# Reshaping a minibinder against a Streptomyces anti-sigma factor antagonist

The target was an anti-sigma factor antagonist from Streptomyces, possibly a single domain of the protein.

Target sequence: MTSTQGTGRPDRLSVKEHTANGIRVVTLCGEIDHDVTDALRDAVLPAAGQDRPRTAVDLSAVTFMDSSGINVLVSAHQAADDAGGWLRVAGAQGPVLRVIRLVGLDAVIACHPTVEQALGS

The starting design was a 66-residue minibinder with three helices, which could not be placed on the target with any confidence.

Starting sequence: SPEIRAMIRIRMQLIEYVERKGRLTREERRRLRRLKRRLSRRERRGEALTEEEREEKIELIRGRAQ

Modelled complex:
Amino acid sequence: MTSTQGTGRPDRLSVKEHTANGIRVVTLCGEIDHDVTDALRDAVLPAAGQDRPRTAVDLSAVTFMDSSGINVLVSAHQAADDAGGWLRVAGAQGPVLRVIRLVGLDAVIACHPTVEQALGS
Amino acid sequence: SPEIRAMIRIRMQLIEYVERKGRLTREERRRLRRLKRRLSRRERRGEALTEEEREEKIELIRGRAQ
């Protein structure tokens, strides 16, 4: 089996996901800015037409986030909420937590210290 | 600066979302509209929010927790 050499995605953001109890857990690692907006959007937006999407975004390994990343999270939250589901964030710390608080995202999106708490345990 | 303007725009977007989804009293809605106008003016001038404006936005977005 032959694999095409990977396309030129930056190593600045890696994305992993799994499902736990019907909740999509998206684990992000690296830096979030305008260069990775498409990758971030693909990872956190709910699938078109999905009923009651539930997504927990793990930011614990994210070391930087600017307004472009916040914009994507706001859009993803609105899309999930409009479809009757939700988006929660977990593990934001340091400069990422400061930006979240600066814009007031934590007043709109549930922000939890850990993924376990975002999942409701 | 462009980043400050982007942050102010996000704050306005969140306020509009709360207006669409929240059950605000007439007074809360009026206060929120005034905050939006102040934020819009600051965006056009590229100015940062004051500490007071930041707290007022958070209070109104959360408004129902009090």
């Amino acid at each position: 089996m032959t694999s095409t050499q990977g396309t030129g995605r930056p190593d600045r953001l890696s994305v992993k996901e799994h499902t736990a109890n019907g909740i999509r857990v998206v684990t992000l690692c690296g830096e979030i800015d305008h260069d990775v907006t498409d990758a971030l959007r693909d990872a956190v937006l709910p699938a078109a037409g999905q009923d009651r999407p539930r997504t927990a975004v793990d930011l614990s390994a994210v070391t930087f986030m600017d307004s472009s990343g916040i914009n994507v999270l706001v859009s993803a939250h609105q899309a999930a909420d409009d479809a009757g589901g939700w988006l929660r964030v977990a593990g934001a710390q340091g400069p990422v937590l400061r930006v979240i608080r600066l814009v007031g995202l934590d007043a709109v999106i549930a922000c939890h210290p850990t993924v376990e708490q975002a999942l409701g345990s | 600066s462009p980043e400050i303007r982007a942050m102010i725009r996000i704050r306005m977007q969140l306020i509009e979302y709360v207006e669409r989804k929240g059950r605000l009293t007439r007074e809360e809605r009026r206060r929120l509209r005034r905050l939006k106008r102040r934020l819009s003016r600051r965006e056009r001038r590229g100015e940062a929010l004051t500490e007071e404006e930041r707290e007022e936005k958070i209070e109104l977005i959360r408004g129902r927790a009090q």

Every structure and outcome here was computed from a predicted interface, and none was measured. A script chose mutations in the binder, and each variant was compared with the working design, the best one up to that point.

## Variant 1

Alanine 6 to tyrosine, methionine 7 to leucine, glutamine 13 to asparagine and isoleucine 58 to valine were together predicted to be deleterious. With these changes to helices 1 and 3, the binder still had no reliable placement, so contacts offered no explanation.

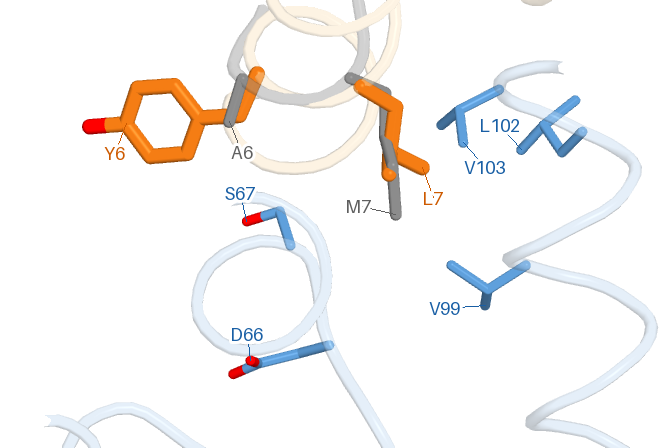
Methionine 7 to leucine and alanine 6 to tyrosine with target Asp66, Ser67, Val99, Leu102 and Val103, showing old side chains in gray, new ones in orange and target residues in blue. Throughout, dashed lines are the polar contacts of just the one model drawn; a bond that most other predictions lack is treated as absent in the text.

## Variant 2

Alanine 6 to leucine, leucine 14 to lysine, tyrosine 17 to lysine and isoleucine 61 to alanine were predicted to be deleterious as a set. Helix 1 traded two bulky, uncharged side chains for positive ones, but the binder's position remained too uncertain to say why it fared worse.

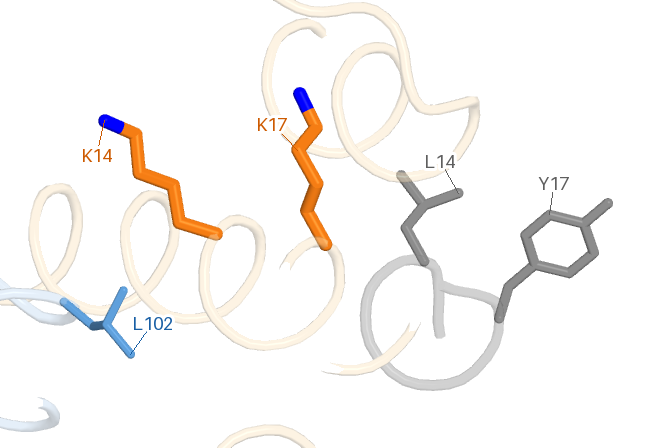
Tyrosine 17 to lysine and leucine 14 to lysine with target Leu102, the old binder laid onto the new pose.

## Variant 3

Combining glutamate 3 to histidine, alanine 6 to asparagine, arginine 20 to tyrosine and isoleucine 61 to tryptophan gave a deleterious prediction. The added rings on helices 1 and 3 came with no dependable interface, and the starting sequence remained the working design.

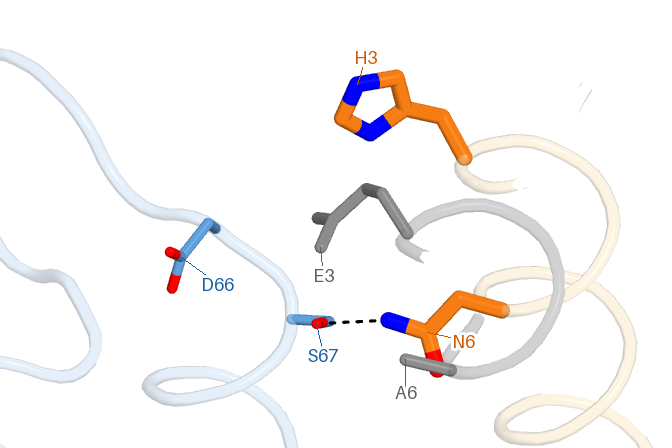
Glutamate 3 to histidine and alanine 6 to asparagine with target Asp66 and Ser67.

## Variant 4

Methionine 7 to leucine with isoleucine 58 to histidine was predicted to be beneficial, and this became the working design. The binder now settled onto the target. Leu7, on helix 1, rested against target Ser67 and Val103, while His58 on helix 3 had no consistent partner.

Leucine is branched and less flexible than methionine, which may suit this spot. However, variant 1 also carried Leu7 without settling, so it cannot take sole credit.

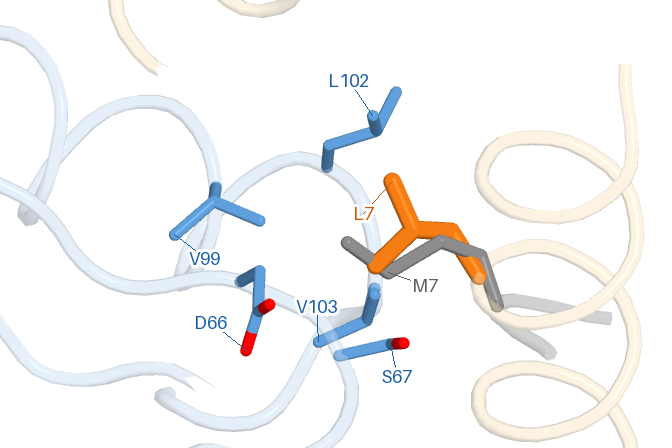
Methionine 7 to leucine with target Asp66, Ser67, Val99, Leu102 and Val103.

## Variant 5

Glutamate 3 to lysine, leucine 14 to valine, glutamate 59 to methionine and leucine 60 to arginine were jointly predicted to be deleterious. The binder's placement became uncertain again. On helix 1, Glu3 had hydrogen-bonded to target Ser67, and Leu14 had sat against a hydrophobic patch of target Val74, Val103, Leu105 and Val108, which the shorter valine may fill poorly. Binder positions 59 and 60 had made no lasting contact.

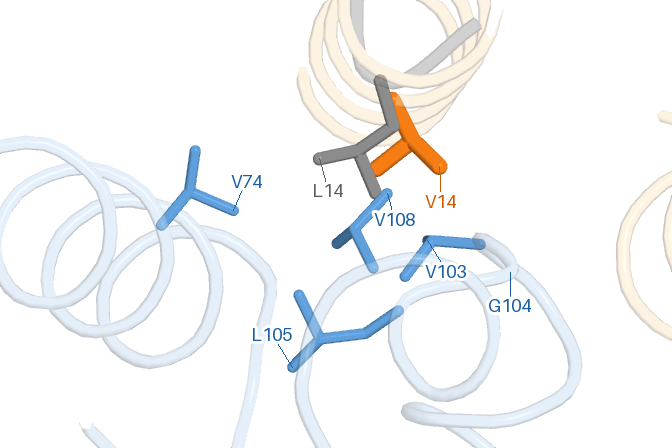
Leucine 14 to valine with target Val74, Val103, Gly104, Leu105 and Val108.

## Variant 6

Leucine 7 to glutamine, leucine 14 to phenylalanine, leucine 60 to tyrosine and arginine 64 to glutamine were predicted to be strongly deleterious. No trustworthy pose remained. Of these binder residues, only Leu7 and Leu14 had consistently touched the target, so making one polar and the other bulkier was the likeliest cause.

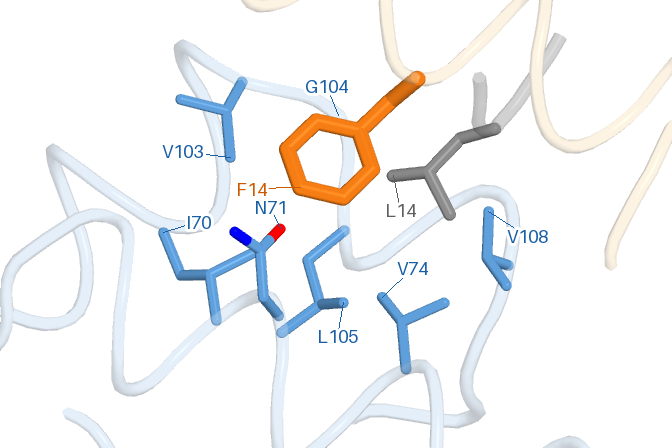
Leucine 14 to phenylalanine with target Ile70, Asn71, Val74, Val103, Gly104, Leu105 and Val108.

## Variant 7

On its own, leucine 14 to lysine was predicted to be highly deleterious. This one change left the binder without a reliable placement. Lysine would bring a charge into the target's patch around Val74, Val103, Leu105 and Val108, and burying it there without a partner was probably too costly.

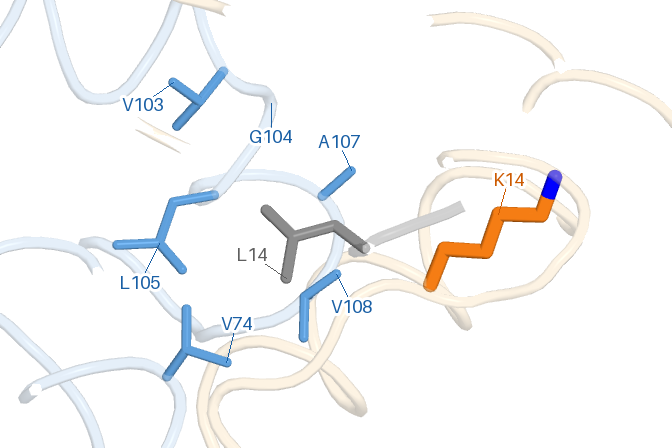
Leucine 14 to lysine with target Val74, Val103, Gly104, Leu105, Ala107 and Val108, the variant laid onto the earlier design's pose.

## Variant 8

Glutamine 13 to arginine was predicted to be beneficial and was carried forward. Gln13, on helix 1, had no regular partner, whereas Arg13 hydrogen-bonded to target Asn71, Ser75 and Gln78 and lay against target Val74. Arginine's length and hydrogen-bond donors appeared to suit this polar rim. Elsewhere, binder His58 met target Ala107, and binder Tyr17 lost its hydrogen bond to target His77.

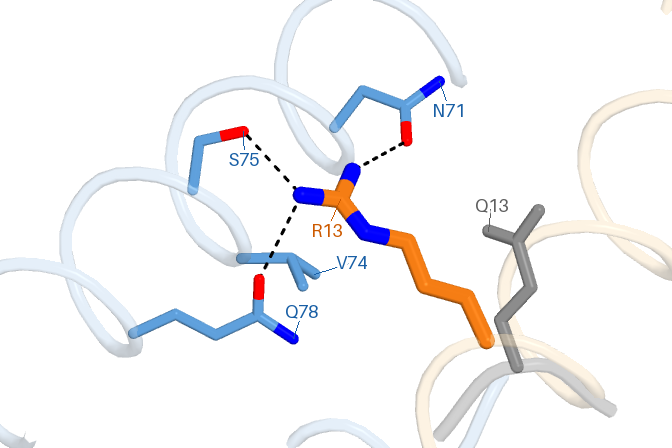
Glutamine 13 to arginine with target Asn71, Val74, Ser75 and Gln78.

## Variant 9

Alanine 6 to glycine and lysine 57 to threonine earned a beneficial prediction, and both were kept. Binder position 6 only grazed target Ser67 either way, and Thr57 on helix 3 gave up the lysine's hydrogen bond to the backbone of target Val103. Binder Tyr17 regained its bond to target His77, but packing was lost at target Gln78, Val99 and Leu102. The contacts did not readily explain the gain.

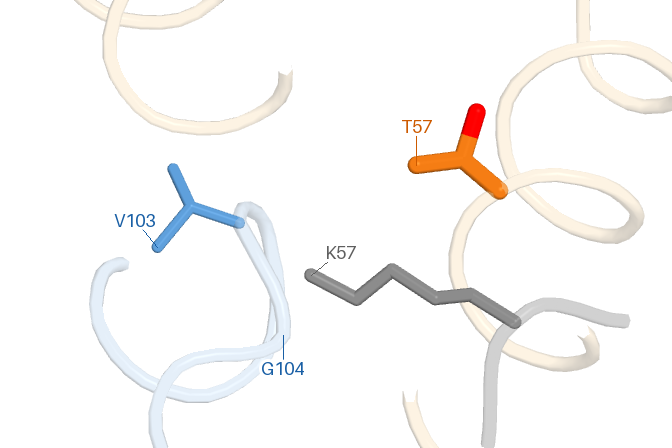
Lysine 57 to threonine with target Val103 and Gly104.

## Variant 10

Glutamate 3 to aspartate was predicted to be neutral, leaving the working design unchanged. The shorter Asp3 kept a hydrogen bond to target Ser67 but lost the bond to its backbone and the packing there. It also no longer sat close to the like charge of target Asp66, so the losses and the relief may have cancelled.

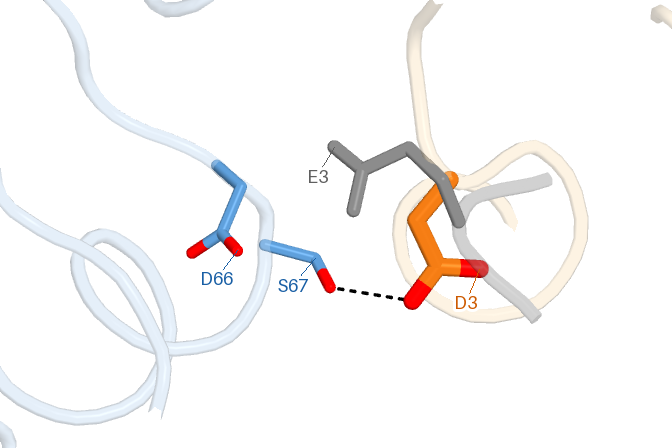
Glutamate 3 to aspartate with target Asp66 and Ser67.

## Variant 11

Glutamate 3 to lysine plus glycine 6 to glutamine was predicted to be markedly deleterious. A positive charge near target Asp66 might look attractive, but Lys3 found no steady partner and forfeited the glutamate's bonds to target Ser67. Gln6 bonded to that serine instead, while binder Leu7 lost contact with it. Either mutation may have disturbed how this end of helix 1 sat.

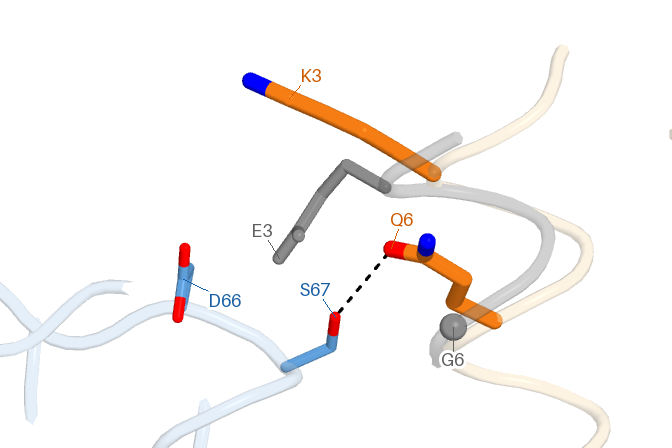
Glutamate 3 to lysine and glycine 6 to glutamine with target Asp66 and Ser67.

## Variant 12

Arginine 11 to alanine, tyrosine 17 to tryptophan, serine 40 to arginine and isoleucine 61 to leucine were predicted to be beneficial, and all entered the working design. On helix 1, Trp17 gave up the tyrosine's hydrogen bonds to target His77 and Asp81 but spread across target His77, Gln78, Asp81 and Val108. On helix 3, Leu61 pressed against target Gly104 and Val108, which isoleucine had only brushed.

Binder Ala11 lost the arginine's bond to the backbone of target Leu102, and binder Arg40 stayed clear of the interface. Better packing plausibly outweighed the lost bonds.

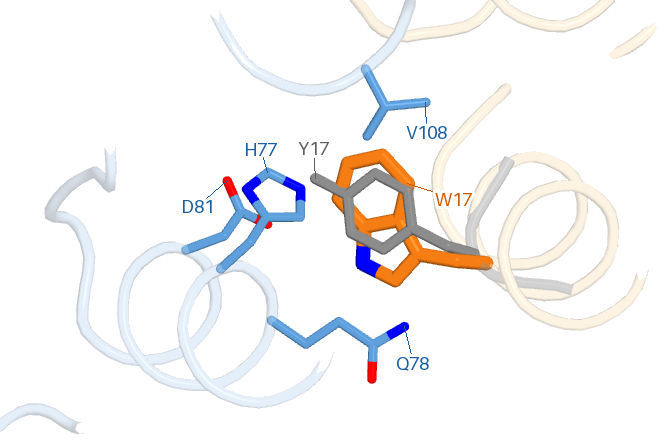
Tyrosine 17 to tryptophan with target His77, Gln78, Asp81 and Val108.

## Variant 13

Leucine 14 to phenylalanine, leucine 49 to methionine, arginine 54 to asparagine and arginine 62 to asparagine drew a strongly deleterious prediction. Phe14 touched more of the target's hydrophobic patch, adding Val103 and Gly104, but binder Arg13 lost its bond to the backbone of target Asn71. The ring may have crowded helix 1, although its effect was not isolated. Binder Asn54 only skimmed target Leu102, where arginine had packed, and binder Met49 and Asn62 made glancing contacts.

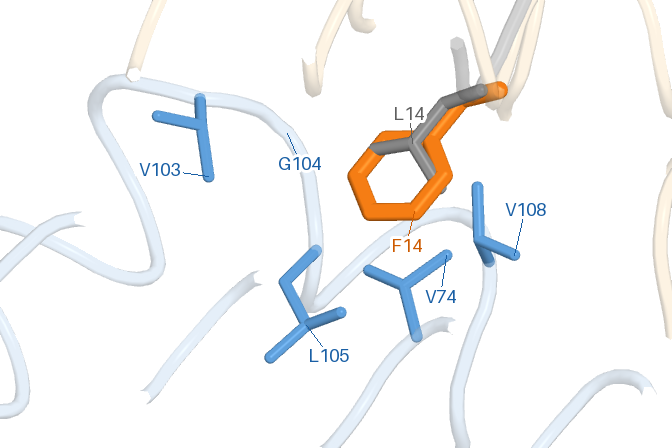
Leucine 14 to phenylalanine with target Val74, Val103, Gly104, Leu105 and Val108.

## Variant 14

Glycine 6 to alanine, arginine 13 to proline, tryptophan 17 to tyrosine and histidine 58 to glutamate were predicted to be severely deleterious. The binder could no longer be placed reliably. Proline removed Arg13's bonds to target Asn71 and Ser75 and, lacking a backbone NH, may have kinked helix 1. The variant also gave up the broad ring of Trp17 and the histidine that had bonded to the backbone of target Arg101.

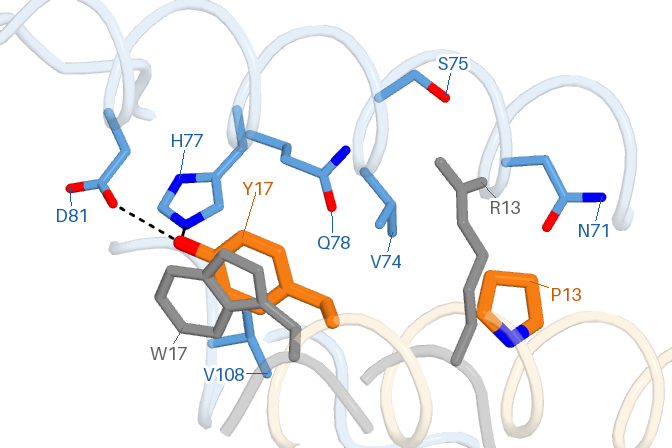
Tryptophan 17 to tyrosine and arginine 13 to proline with target Asn71, Val74, Ser75, His77, Gln78, Asp81 and Val108.

## Variant 15

Alanine 48 to proline, leucine 49 to isoleucine, glutamate 53 to aspartate and arginine 64 to lysine were predicted to be beneficial and were retained. Only Ile49, in the loop before helix 3, gained a contact, meeting target Leu102. The neighbouring Pro48 may have stiffened that loop. Binder Leu14 also reached target Val103 and Gly104, while binder Leu61 slipped off that glycine.

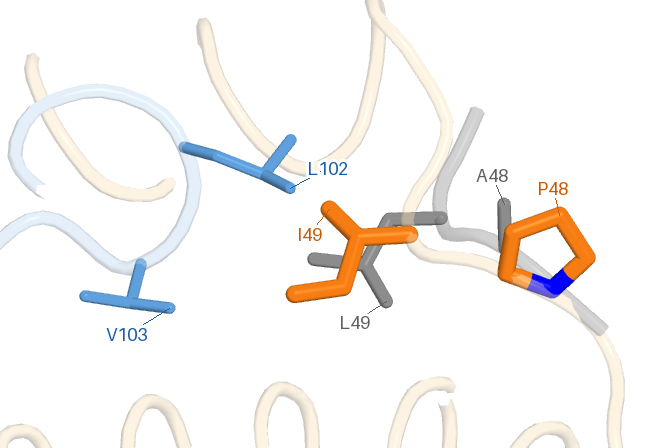
Leucine 49 to isoleucine and alanine 48 to proline with target Leu102 and Val103.

## Variant 16

Isoleucine 10 to lysine alone was predicted to be strongly deleterious. Ile10 had nestled among target Ser67, Ile70, Asn71 and Val103, and with lysine there the pose became uncertain. As at position 14, one helical turn away, the site appeared to need a nonpolar side chain.

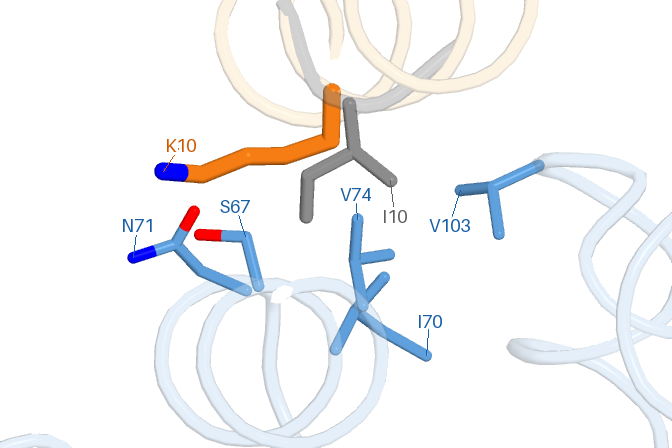
Isoleucine 10 to lysine with target Ser67, Ile70, Asn71, Val74 and Val103.

## Variant 17

Leucine 7 to methionine with arginine 54 to leucine was predicted to be sharply deleterious. Met7 kept the contacts with target Ser67, Val99 and Val103 and added target Asp66, while Leu54 lay against target Arg101 and Leu102 as arginine had. Binder Ile49 lost touch with target Leu102, but the contacts did not account for so large a drop.

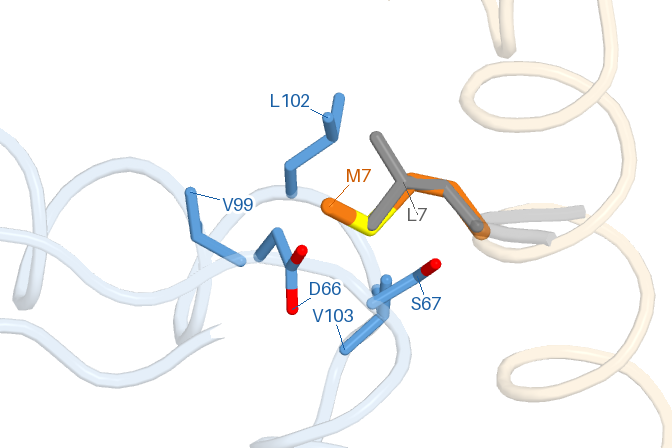
Leucine 7 to methionine with target Asp66, Ser67, Val99, Leu102 and Val103.

## Variant 18

Methionine 12 to leucine, glycine 22 to alanine, arginine 54 to asparagine and arginine 62 to lysine were predicted to be beneficial and were adopted. On helix 3, Asn54 hydrogen-bonded to the backbone of target Arg101 and Leu102, where arginine had only packed, while His58 lost its own backbone bond to target Arg101. Binder Leu12 and Ala22 stayed off the interface, and binder Lys62 only brushed target Ala107.

Asparagine's short amide suits bonding to exposed backbone. It made no such bonds in variant 13, though, so any benefit probably depended on its surroundings.

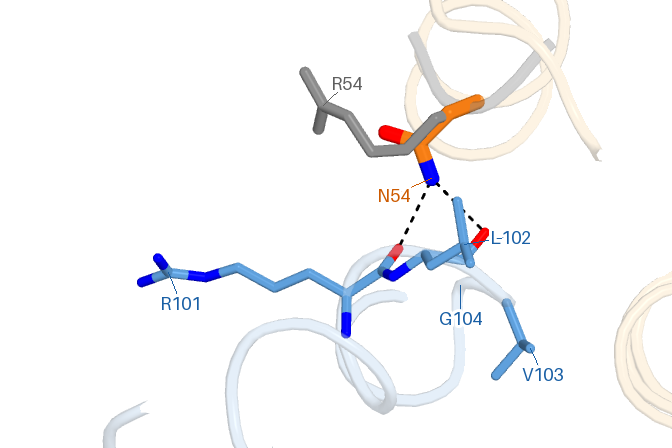
Arginine 54 to asparagine with target Arg101, Leu102, Val103 and Gly104.

## The resulting design

Variant 18 was the best overall, combining the mutations from variants 4, 8, 9, 12, 15 and 18. It was predicted to be far better than the start, with a confidently modelled interface.

Final sequence: SPEIRGLIRIALRLIEWVERKARLTREERRRLRRLKRRLRRRERRGEPITEEDNEETHELLKGKAQ

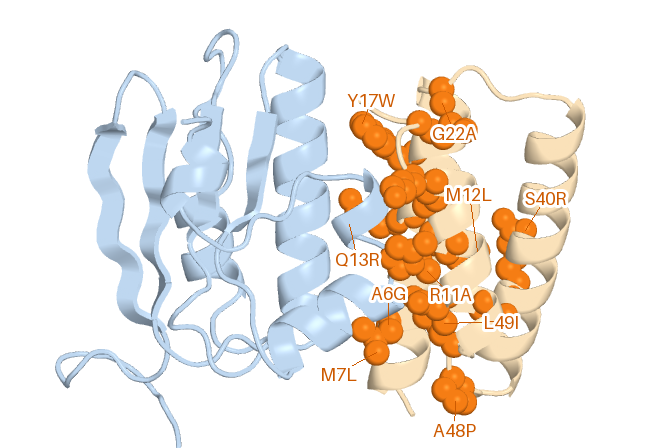
The whole final complex, with the target in pale blue, the binder in pale orange and side chains that differ from the start as orange spheres.

## What this target wants from a binder

The predictions favored a row of medium-sized aliphatic side chains on helix 1. Binder Leu7, Ile10 and Leu14 covered the target's hydrophobic surface of Ile70, Val74, Val99, Val103, Leu105 and Val108, with small Ala11 against target Val103.

Along the rim, they favored an acidic residue at binder position 3 to bond with target Ser67, and arginine at 13 to reach target Asn71, Ser75 and Gln78. Binder Trp17 supplied a broad ring over target His77 and Gln78. Binder Lys21, never mutated, formed a salt bridge with target Asp81.

Support came from aliphatic binder residues Ile49 and Leu61, against target Leu102 and Val108 respectively. Polar Asn54 bonded to the target backbone at Arg101 and Leu102, and His58 to target Asp106. All of these arrived alongside other mutations, so their individual worth is less certain.

The clearest thing to avoid was lysine at binder position 10 or 14. Variants with valine or phenylalanine at 14, glutamine or methionine replacing Leu7, lysine at 3 or proline at 13 were also disfavored, though none of those changes was tested alone.